The target is a FIST domain-containing protein from Pseudomonadota, possibly just one domain of it. Its binding site is a largely nonpolar helical patch bordered by charged residues and loops.

Target sequence: MLHTTLISPHPETPTFLLTCTHTLQRTVIDPIHPAAVQDALGSQHLDLILLTAATELTLAAAEILHHRTGAPVLASNTLNETALPVARYLTDGEVVGLGPLAQTIYIPEGDIMCYALGSEGLLFTGPLFAGGATKHKANRTAIAKLGILPPDTTTHGGSTQGLPLGPLLEK

Starting minibinder, 77 residues: MRPITRRRIEDVKLFIELLEKYDRKIFPLAALVISADDDEEAQEIFETFTPEEQEAIREFFAPYRKELAEARRRAGQ

Computed backbone of the complex, before any changes:
């Protein structure tokens, strides 16, 4: 079972801390405020940093947090080698262990890597459904790729904390 | 999507560290402005803040405004 905590709200890339209740593996998605992540961790170990979107803010925060904690950063291979010490670049359809397994789902529009945890009924989408997405509601890639997931999948991301996936894909 | 540069990332890292050290309470607002794609969007976001929030942002960034503007001009943008 994966416990999900919102650490730093943001309309596009909110920060989530994930804790596997069995292994105690801790993963942060889209850090933007490194000290807030560290406050939430206390003395606990951070095992992994994941990015859904490579922005100046998430890249900067991830680099700081990596330096402070040693946690490896994983991100889309569309970043390639430009900005920070990414330990592993991810492609579409890969598997990442958070305790539970996450499958990557890459959305080219916006250069977004989503992380789907099917066993948990969870999906992390970063900025995919943020306010600007209303102008691009007919994102065909998102509909095709995410539409195969159960419509009651709990979706976390910008403007979409804890919302079912089905209604987000309508239109 | 604008290109991301090492120099811009270093500037944002400096901002994060300064905000954490001196005024962590404005971090969520500053994060929104930093996330803007351009100055027009940054201004639009800033205009949604309350007057008290706007003043806190201006007061914090005022001492660093010259250094950041100069850094951006040297990048050729």
């Amino acid at each position: 079972m994966l416990h999900t905590t919102l650490i730093s709200p943001h309309p596009e890339t909110p920060t989530f801390l994930l804790t596997c209740t069995h292994t105690l593996q801790r993963t942060v998605i889209d850090p933007i405020h490194p000290a807030a992540v560290q406050d939430a961790l206390g003395s606990q170990h951070l095992d992994l940093i994941l990015l859904t979107a490579a922005t100046e803010l998430t890249l900067a925060a991830a680099e700081i947090l990596h330096h402070r904690t040693g946690a490896p950063v994983l991100a889309s291979n569309t970043l390639n080698e430009t900005a920070l010490p990414v330990a592993r670049y991810l492609t579409d359809g890969e598997v990442v262990g958070l305790g539970p397994l996450a499958q990557t789902i890459y959305i080219p529009e916006g250069d977004i890597m989503c992380y789907a945890l099917g066993s948990e009924g969870l999906l992390f989408t970063g900025p995919l459904f943020a306010g600007g997405a209303t102008k691009h509601k007919a994102n065909r890639t998102a509909i095709a790729k995410l539409g195969i997931l159960p419509p009651d999948t709990t979706t976390h991301g910008g403007s979409t904390q804890g919302l079912p996936l089905g209604p987000l894909l309508e239109k | 999507m604008r290109p991301i540069t090492r120099r811009r990332i270093e500037d944002v890292k400096l901002f994060i560290e300064l905000l954490e050290k001196y005024d962590r309470k404005i971090f969520p607002l500053a994060a929104l402005v930093i996330s803007a794609d351009d100055d027009e969007e940054a201004q639009e976001i800033f205009e949604t803040f309350t007057p008290e929030e706007q003043e806190a942002i201006r007061e914090f960034f005022a001492p660093y405004r010259k250094e950041l503007a100069e850094a951006r001009r040297r990048a050729g943008q």

Every structure and binding effect described here is predicted by computation, not measured. The binder's first helix covers target Leu57, Ala60 and Ile64, while its second reaches target His10, His33 and Asp39. All mutations are in the binder, and the starting design is the first running best.

What happens with glutamate 20 to aspartate and leucine 32 to phenylalanine?

Result: The candidate underperforms in silico. Binder Glu20 forms a salt bridge with target Arg68 and a hydrogen bond to the target's Ala35 backbone. Aspartate, probably too short for these, bonds to target His33 instead. Phenylalanine keeps leucine's contact with target Pro11.

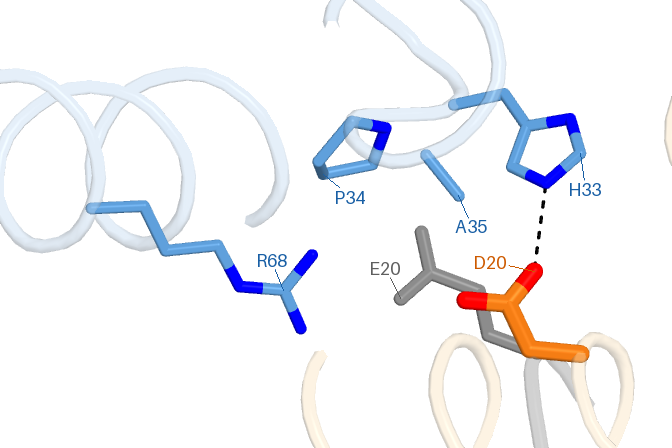
Glutamate 20 to aspartate near target His33, Ala35 and Arg68, with the old side chain gray, the new orange and target residues blue. Only one of the repeated predictions is pictured each time, with dashes for its possible hydrogen bonds; the text goes by what most predictions agree on, which may be fewer bonds.

How about arginine 2 to glutamine, glutamate 20 to proline and serine 35 to valine?

Result: This is a far poorer predicted binder. The original residues make polar contacts with target Glu56, Arg68 and His10, respectively, while the candidate cannot be placed reliably. Proline may also distort the first helix.

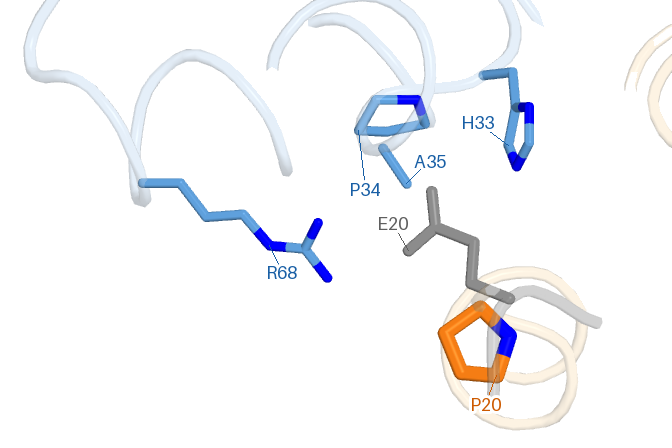
Glutamate 20 to proline beside target His33, Ala35 and Arg68.

What do arginine 6 to isoleucine and serine 35 to isoleucine do?

Result: They are predicted to destabilize the complex greatly. No dependable pose emerges, perhaps because isoleucine can replace neither arginine's salt bridge with target Glu63 nor serine's hydrogen bond to target His10.

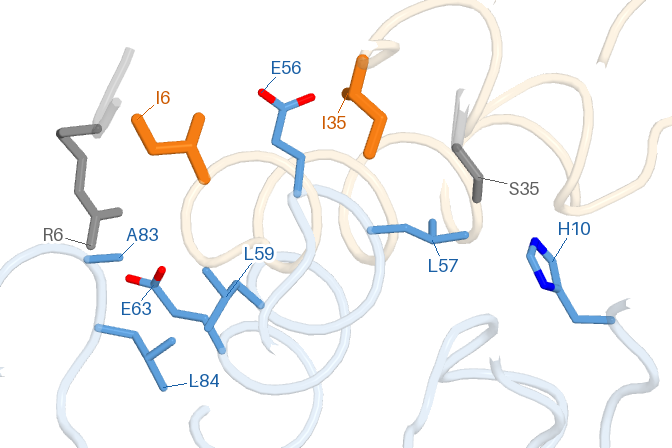
Arginine 6 to isoleucine and serine 35 to isoleucine, overlaid on the earlier pose near target Glu63 and His10.

What follows from lysine 13 to methionine and arginine 24 to asparagine?

Result: The pair yields a poorer predicted binder. Methionine preserves lysine's packing against target Ala60, Glu63 and Ile64 but lacks its salt bridge to Glu63, and asparagine loses arginine's bridge to target Asp39. This suggests that charge pairing matters alongside packing.

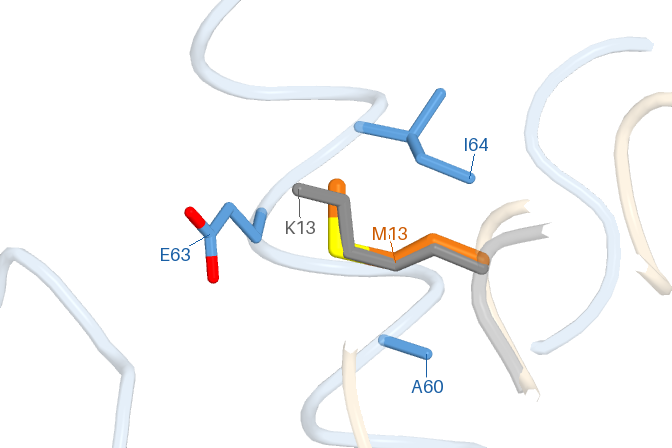
Lysine 13 to methionine with target Ala60, Glu63 and Ile64.

How do arginine 6 to lysine, glutamate 17 to isoleucine and alanine 31 to phenylalanine fare?

Result: The candidate underperforms badly in silico, and its placement is uncertain. Lysine retains the charge that pairs with target Glu63, and the other two original residues only graze the target. Added bulk might interfere, but the contacts leave the cause open.

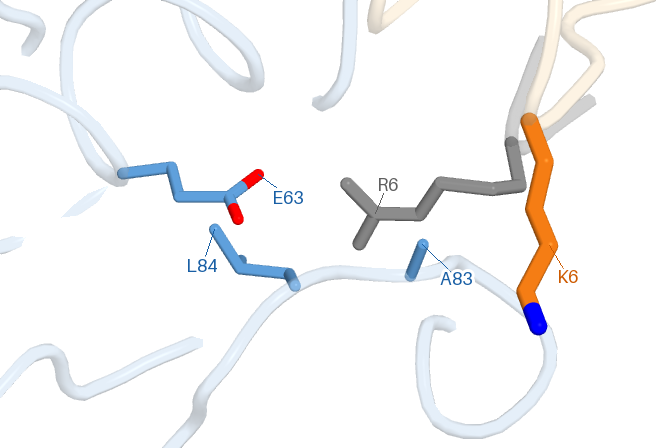
Arginine 6 to lysine near target Glu63 and Ala83.

What about isoleucine 16 to asparagine, glutamate 17 to phenylalanine and arginine 24 to histidine?

Result: Strong destabilization is predicted, with no trustworthy pose. Binder Ile16 sits among target Pro34, Leu57, Ala60, Ala61 and Ile64, a nonpolar setting likely to disfavor asparagine. Histidine would probably also weaken the pairing with target Asp39.

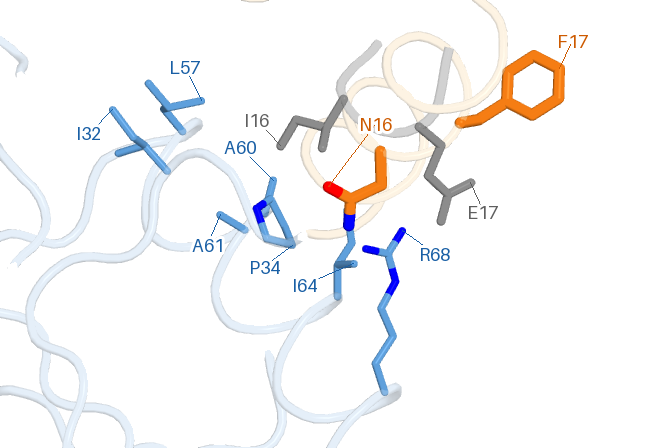
Isoleucine 16 to asparagine and glutamate 17 to phenylalanine, overlaid on the earlier pose near target Leu57, Ile64 and Arg68.

Where do arginine 2 to lysine, lysine 13 to phenylalanine and glutamate 17 to serine lead?

Result: They give a much poorer predicted binder, whose position is unresolved. Lysine keeps the charge facing target Glu56, but phenylalanine cannot form a salt bridge with target Glu63, one plausible cost.

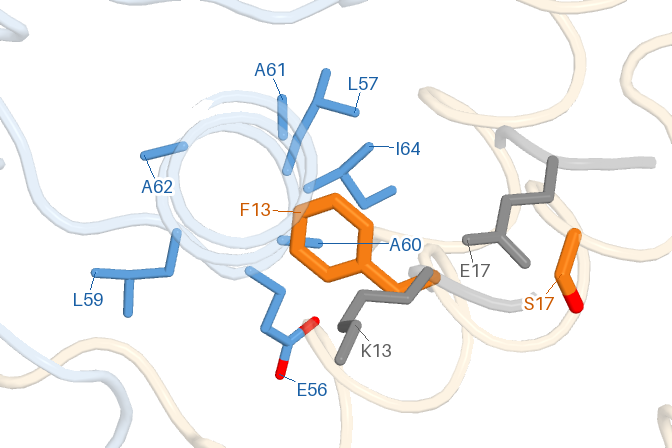
Lysine 13 to phenylalanine and glutamate 17 to serine, superimposed on the earlier pose near target Ala60 and Ile64.

What comes of isoleucine 4 to threonine, glutamate 20 to arginine and arginine 24 to glutamine?

Result: In silico, the candidate underperforms severely and finds no clear pose. Threonine offers less nonpolar surface to target Leu59, arginine would face a like charge in target Arg68, and glutamine lacks the charge to pair with target Asp39. Any of these could contribute.

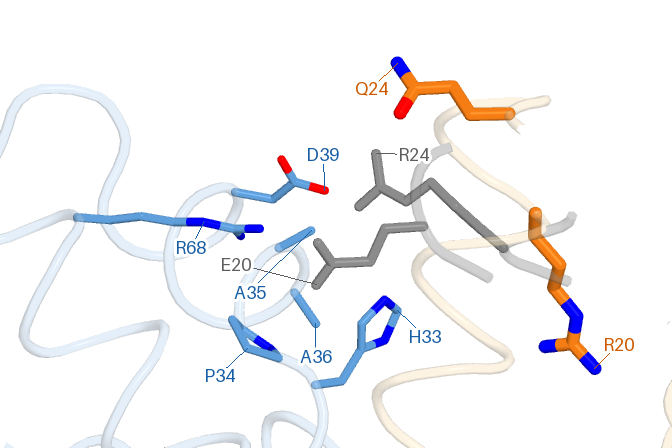
Glutamate 20 to arginine and arginine 24 to glutamine, overlaid on the earlier pose near target Asp39 and Arg68.

How about proline 3 to lysine and isoleucine 26 to leucine?

Result: This is a better predicted binder and becomes the running best. Binder position 3, in a loop, only brushes target Glu56 before and after, and position 26 makes no lasting contact. The contacts do not explain the gain.

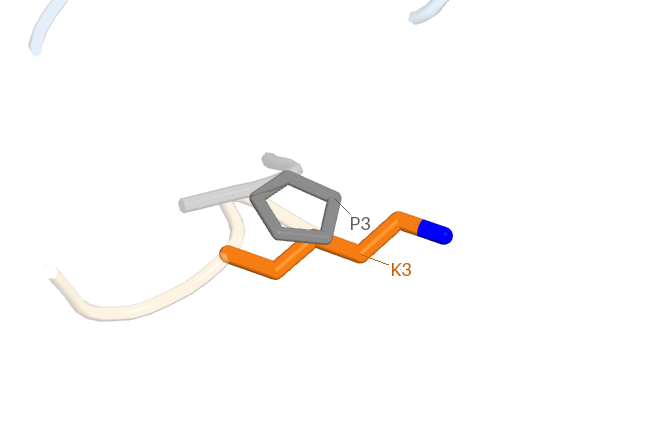
Proline 3 to lysine, with no target residue close enough to draw.

What happens with phenylalanine 27 to tyrosine and serine 35 to alanine?

Result: The complex is predicted to be much less stable. In the binder's second helix, tyrosine stays against target His33 but trades packing on target Ile32 for a hydrogen bond to its backbone. Alanine loses serine's bond to target His10. Either change could be responsible.

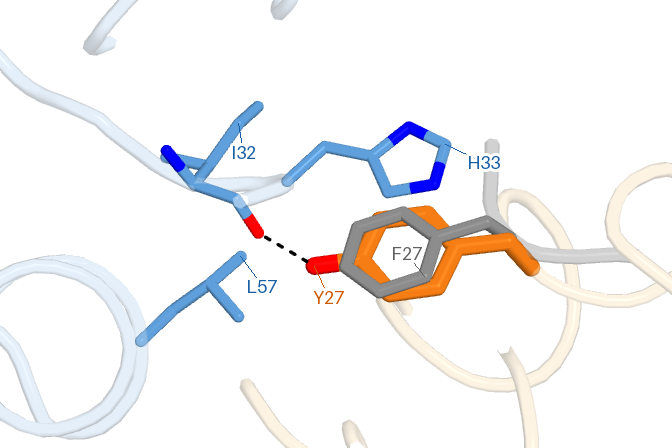
Phenylalanine 27 to tyrosine beside target Ile32 and His33.

What do arginine 6 to tyrosine and arginine 8 to lysine do?

Result: Together they underperform heavily in silico, leaving the pose in doubt. The arginines form salt bridges with target Glu63 and Glu56, respectively. Tyrosine removes one charge, and the shorter lysine may position the other less well.

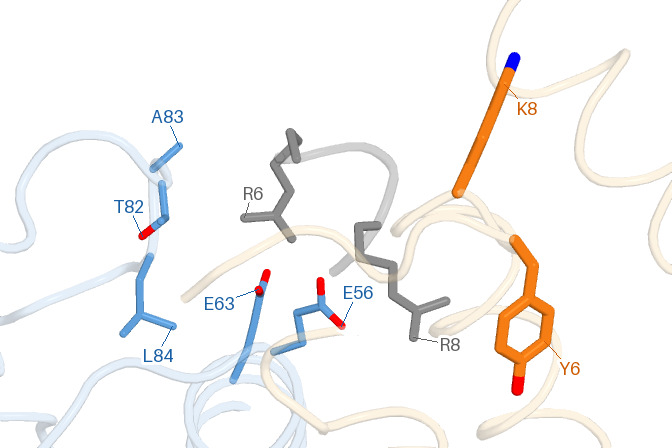
Arginine 6 to tyrosine and arginine 8 to lysine, superimposed on the earlier pose near target Glu56 and Glu63.

How do lysine 13 to phenylalanine, arginine 24 to isoleucine and phenylalanine 27 to serine fare?

Result: A far poorer predicted binder emerges, without a reliable placement. It probably suffers from losing the charges facing target Glu63 and Asp39, along with the ring resting on target Ile32 and His33.

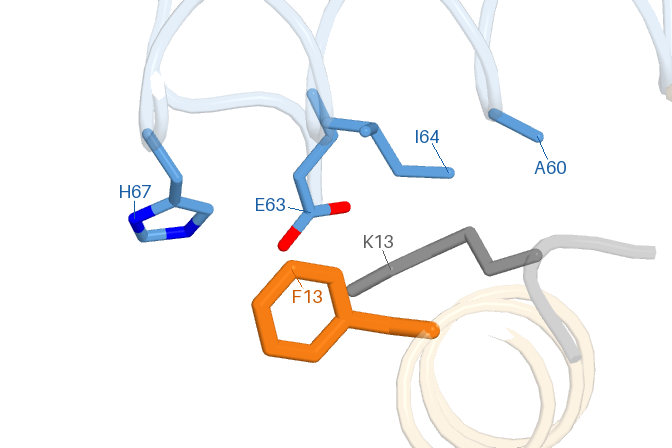
Lysine 13 to phenylalanine near target Ala60, Glu63 and Ile64.

What follows from glutamate 20 to arginine and phenylalanine 27 to tyrosine?

Result: These are predicted to destabilize the complex sharply, and no convincing pose appears. Repulsion from target Arg68 is again plausible, though the added hydroxyl near target Ile32 may share the blame.

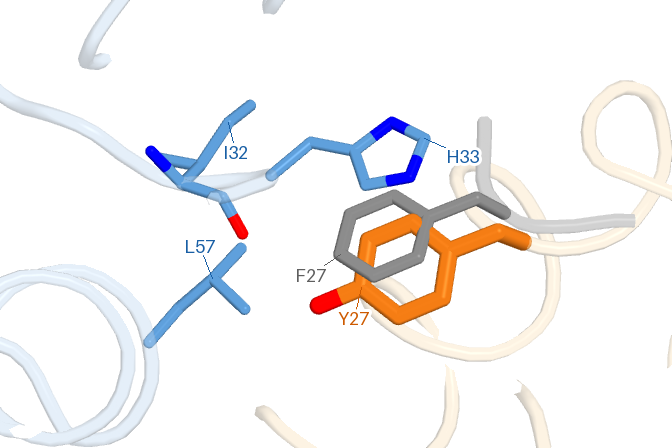
Phenylalanine 27 to tyrosine, overlaid on the earlier pose near target Ile32 and His33.

What about leucine 19 to alanine, isoleucine 34 to phenylalanine and proline 63 to valine?

Result: The candidate greatly outperforms the running best in silico and replaces it. Binder Phe34 touches target Leu57 less than isoleucine does, while binder Phe15 now settles against that leucine. Binder positions 19 and 63 make no steady target contact. Repacking, or removing a proline from the fourth helix, might help, but no mutation can be credited alone.

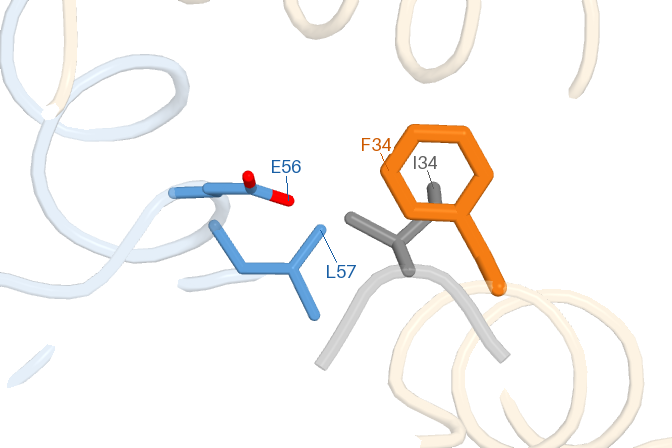
Isoleucine 34 to phenylalanine beside target Glu56 and Leu57.

Where do arginine 7 to glutamate, aspartate 23 to proline and glutamate 59 to alanine lead?

Result: They are predicted to stabilize the complex, and all three are carried forward. None engages the target consistently before or after, and binder Glu20 loses its packing against target His33, so the contacts leave the improvement unexplained.

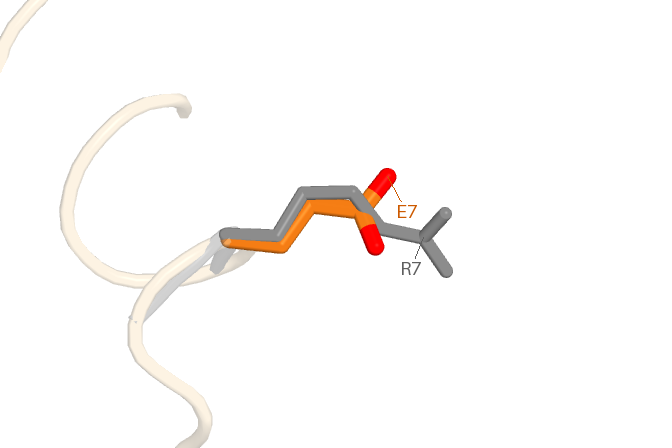
Arginine 7 to glutamate, with no target residue near enough to show.

What comes of phenylalanine 15 to leucine and leucine 32 to glutamate?

Result: Predicted binding is essentially unchanged, so the running best stays. Binder position 15 loses contact with target Leu57, but binder Phe34 gains it, perhaps compensating. Glutamate lies against target Pro11, as the leucine it replaces does.

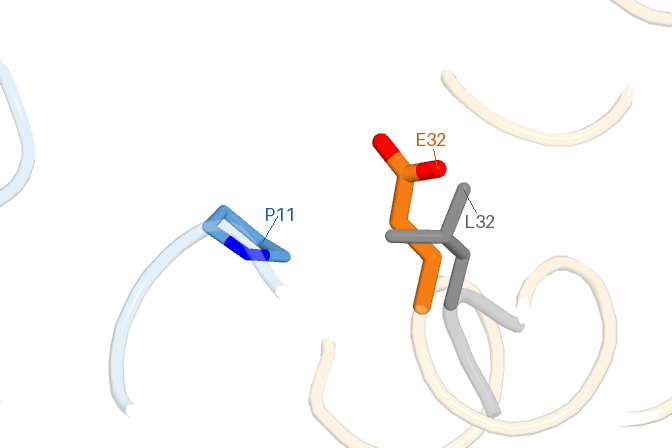
Leucine 32 to glutamate beside target Pro11.

How about isoleucine 4 to valine, glutamate 10 to leucine and glutamate 20 to alanine?

Result: This is a much poorer predicted binder. Valine keeps the contacts with target Thr55, Glu56 and Leu59, and leucine removes a like charge near target Glu63. Alanine gives up target Ala35 and the bridge to target Arg68, making it the likeliest cause, although other contacts also disappear.

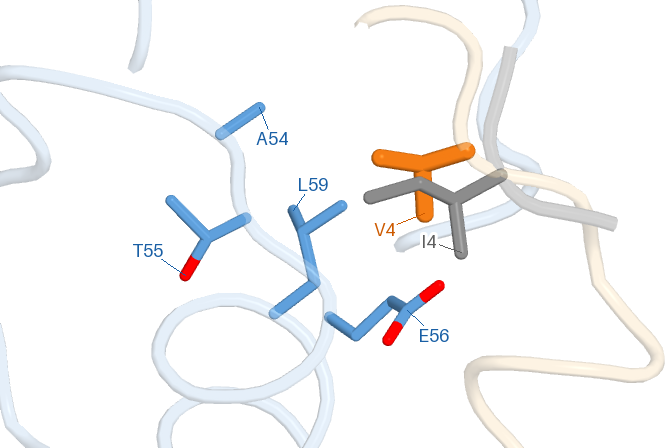
Isoleucine 4 to valine with target Thr55, Glu56 and Leu59.

What happens with lysine 13 to tryptophan and phenylalanine 15 to serine?

Result: The candidate underperforms by a wide margin in silico. Tryptophan reaches target His67 but loses target Ala60 and the salt bridge with target Glu63, while serine lets go of target Leu57. The new contact apparently cannot offset those losses.

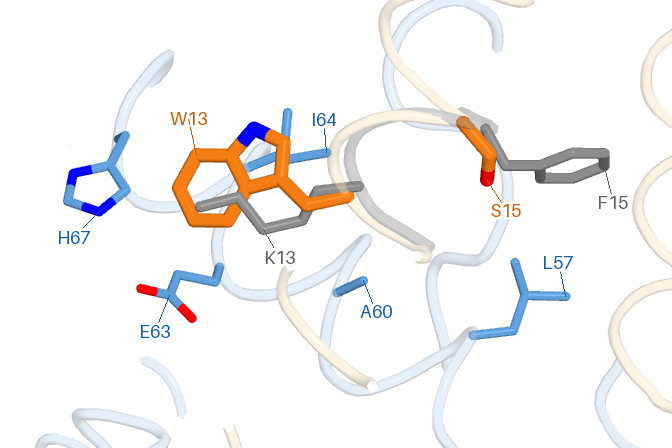
Lysine 13 to tryptophan and phenylalanine 15 to serine near target Leu57, Glu63 and His67.

The overall best, a far better predicted binder than the start, has a confidently modelled interface. It combines proline 3 to lysine, arginine 7 to glutamate, leucine 19 to alanine, aspartate 23 to proline, isoleucine 26 to leucine, isoleucine 34 to phenylalanine, glutamate 59 to alanine and proline 63 to valine.

Final sequence: MRKITRERIEDVKLFIELAEKYPRKLFPLAALVFSADDDEEAQEIFETFTPEEQEAIRAFFAVYRKELAEARRRAGQ

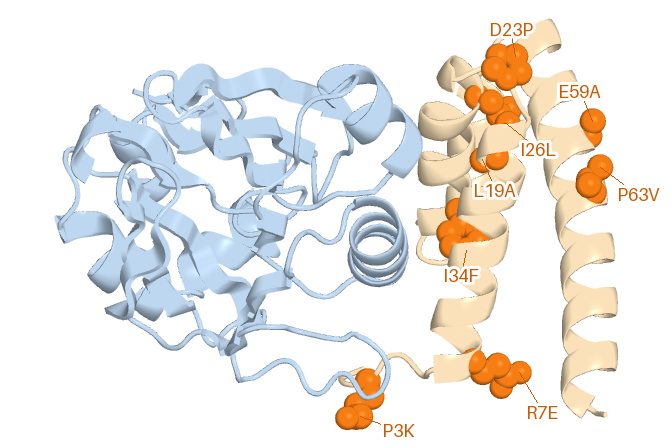
The final complex, with the target pale blue, the binder pale orange and the mutated side chains as orange spheres.

What does this target want from a binder? The predictions favor a nonpolar center, with binder Ile4, Ile9, Val12, Phe15 and Ile16 covering the patch around target Leu57, Leu59, Ala60 and Ile64. Around it they favor complementary charges: binder Arg8 for target Glu56, binder Arg6 and Lys13 for target Glu63, binder Glu20 for target Arg68, and binder Arg24 for target Asp39. The target's loops appear to suit the ring of binder Phe27 and the small hydrogen-bonding side chain of binder Ser35.

Because the mutations come in groups, these preferences are inferences. The predictions argue against shortening or reversing the acid at binder position 20, neutralizing the salt bridges or making the center polar. The predicted gains come from candidates that preserve these anchors and change residues at or beyond the edge of the interface.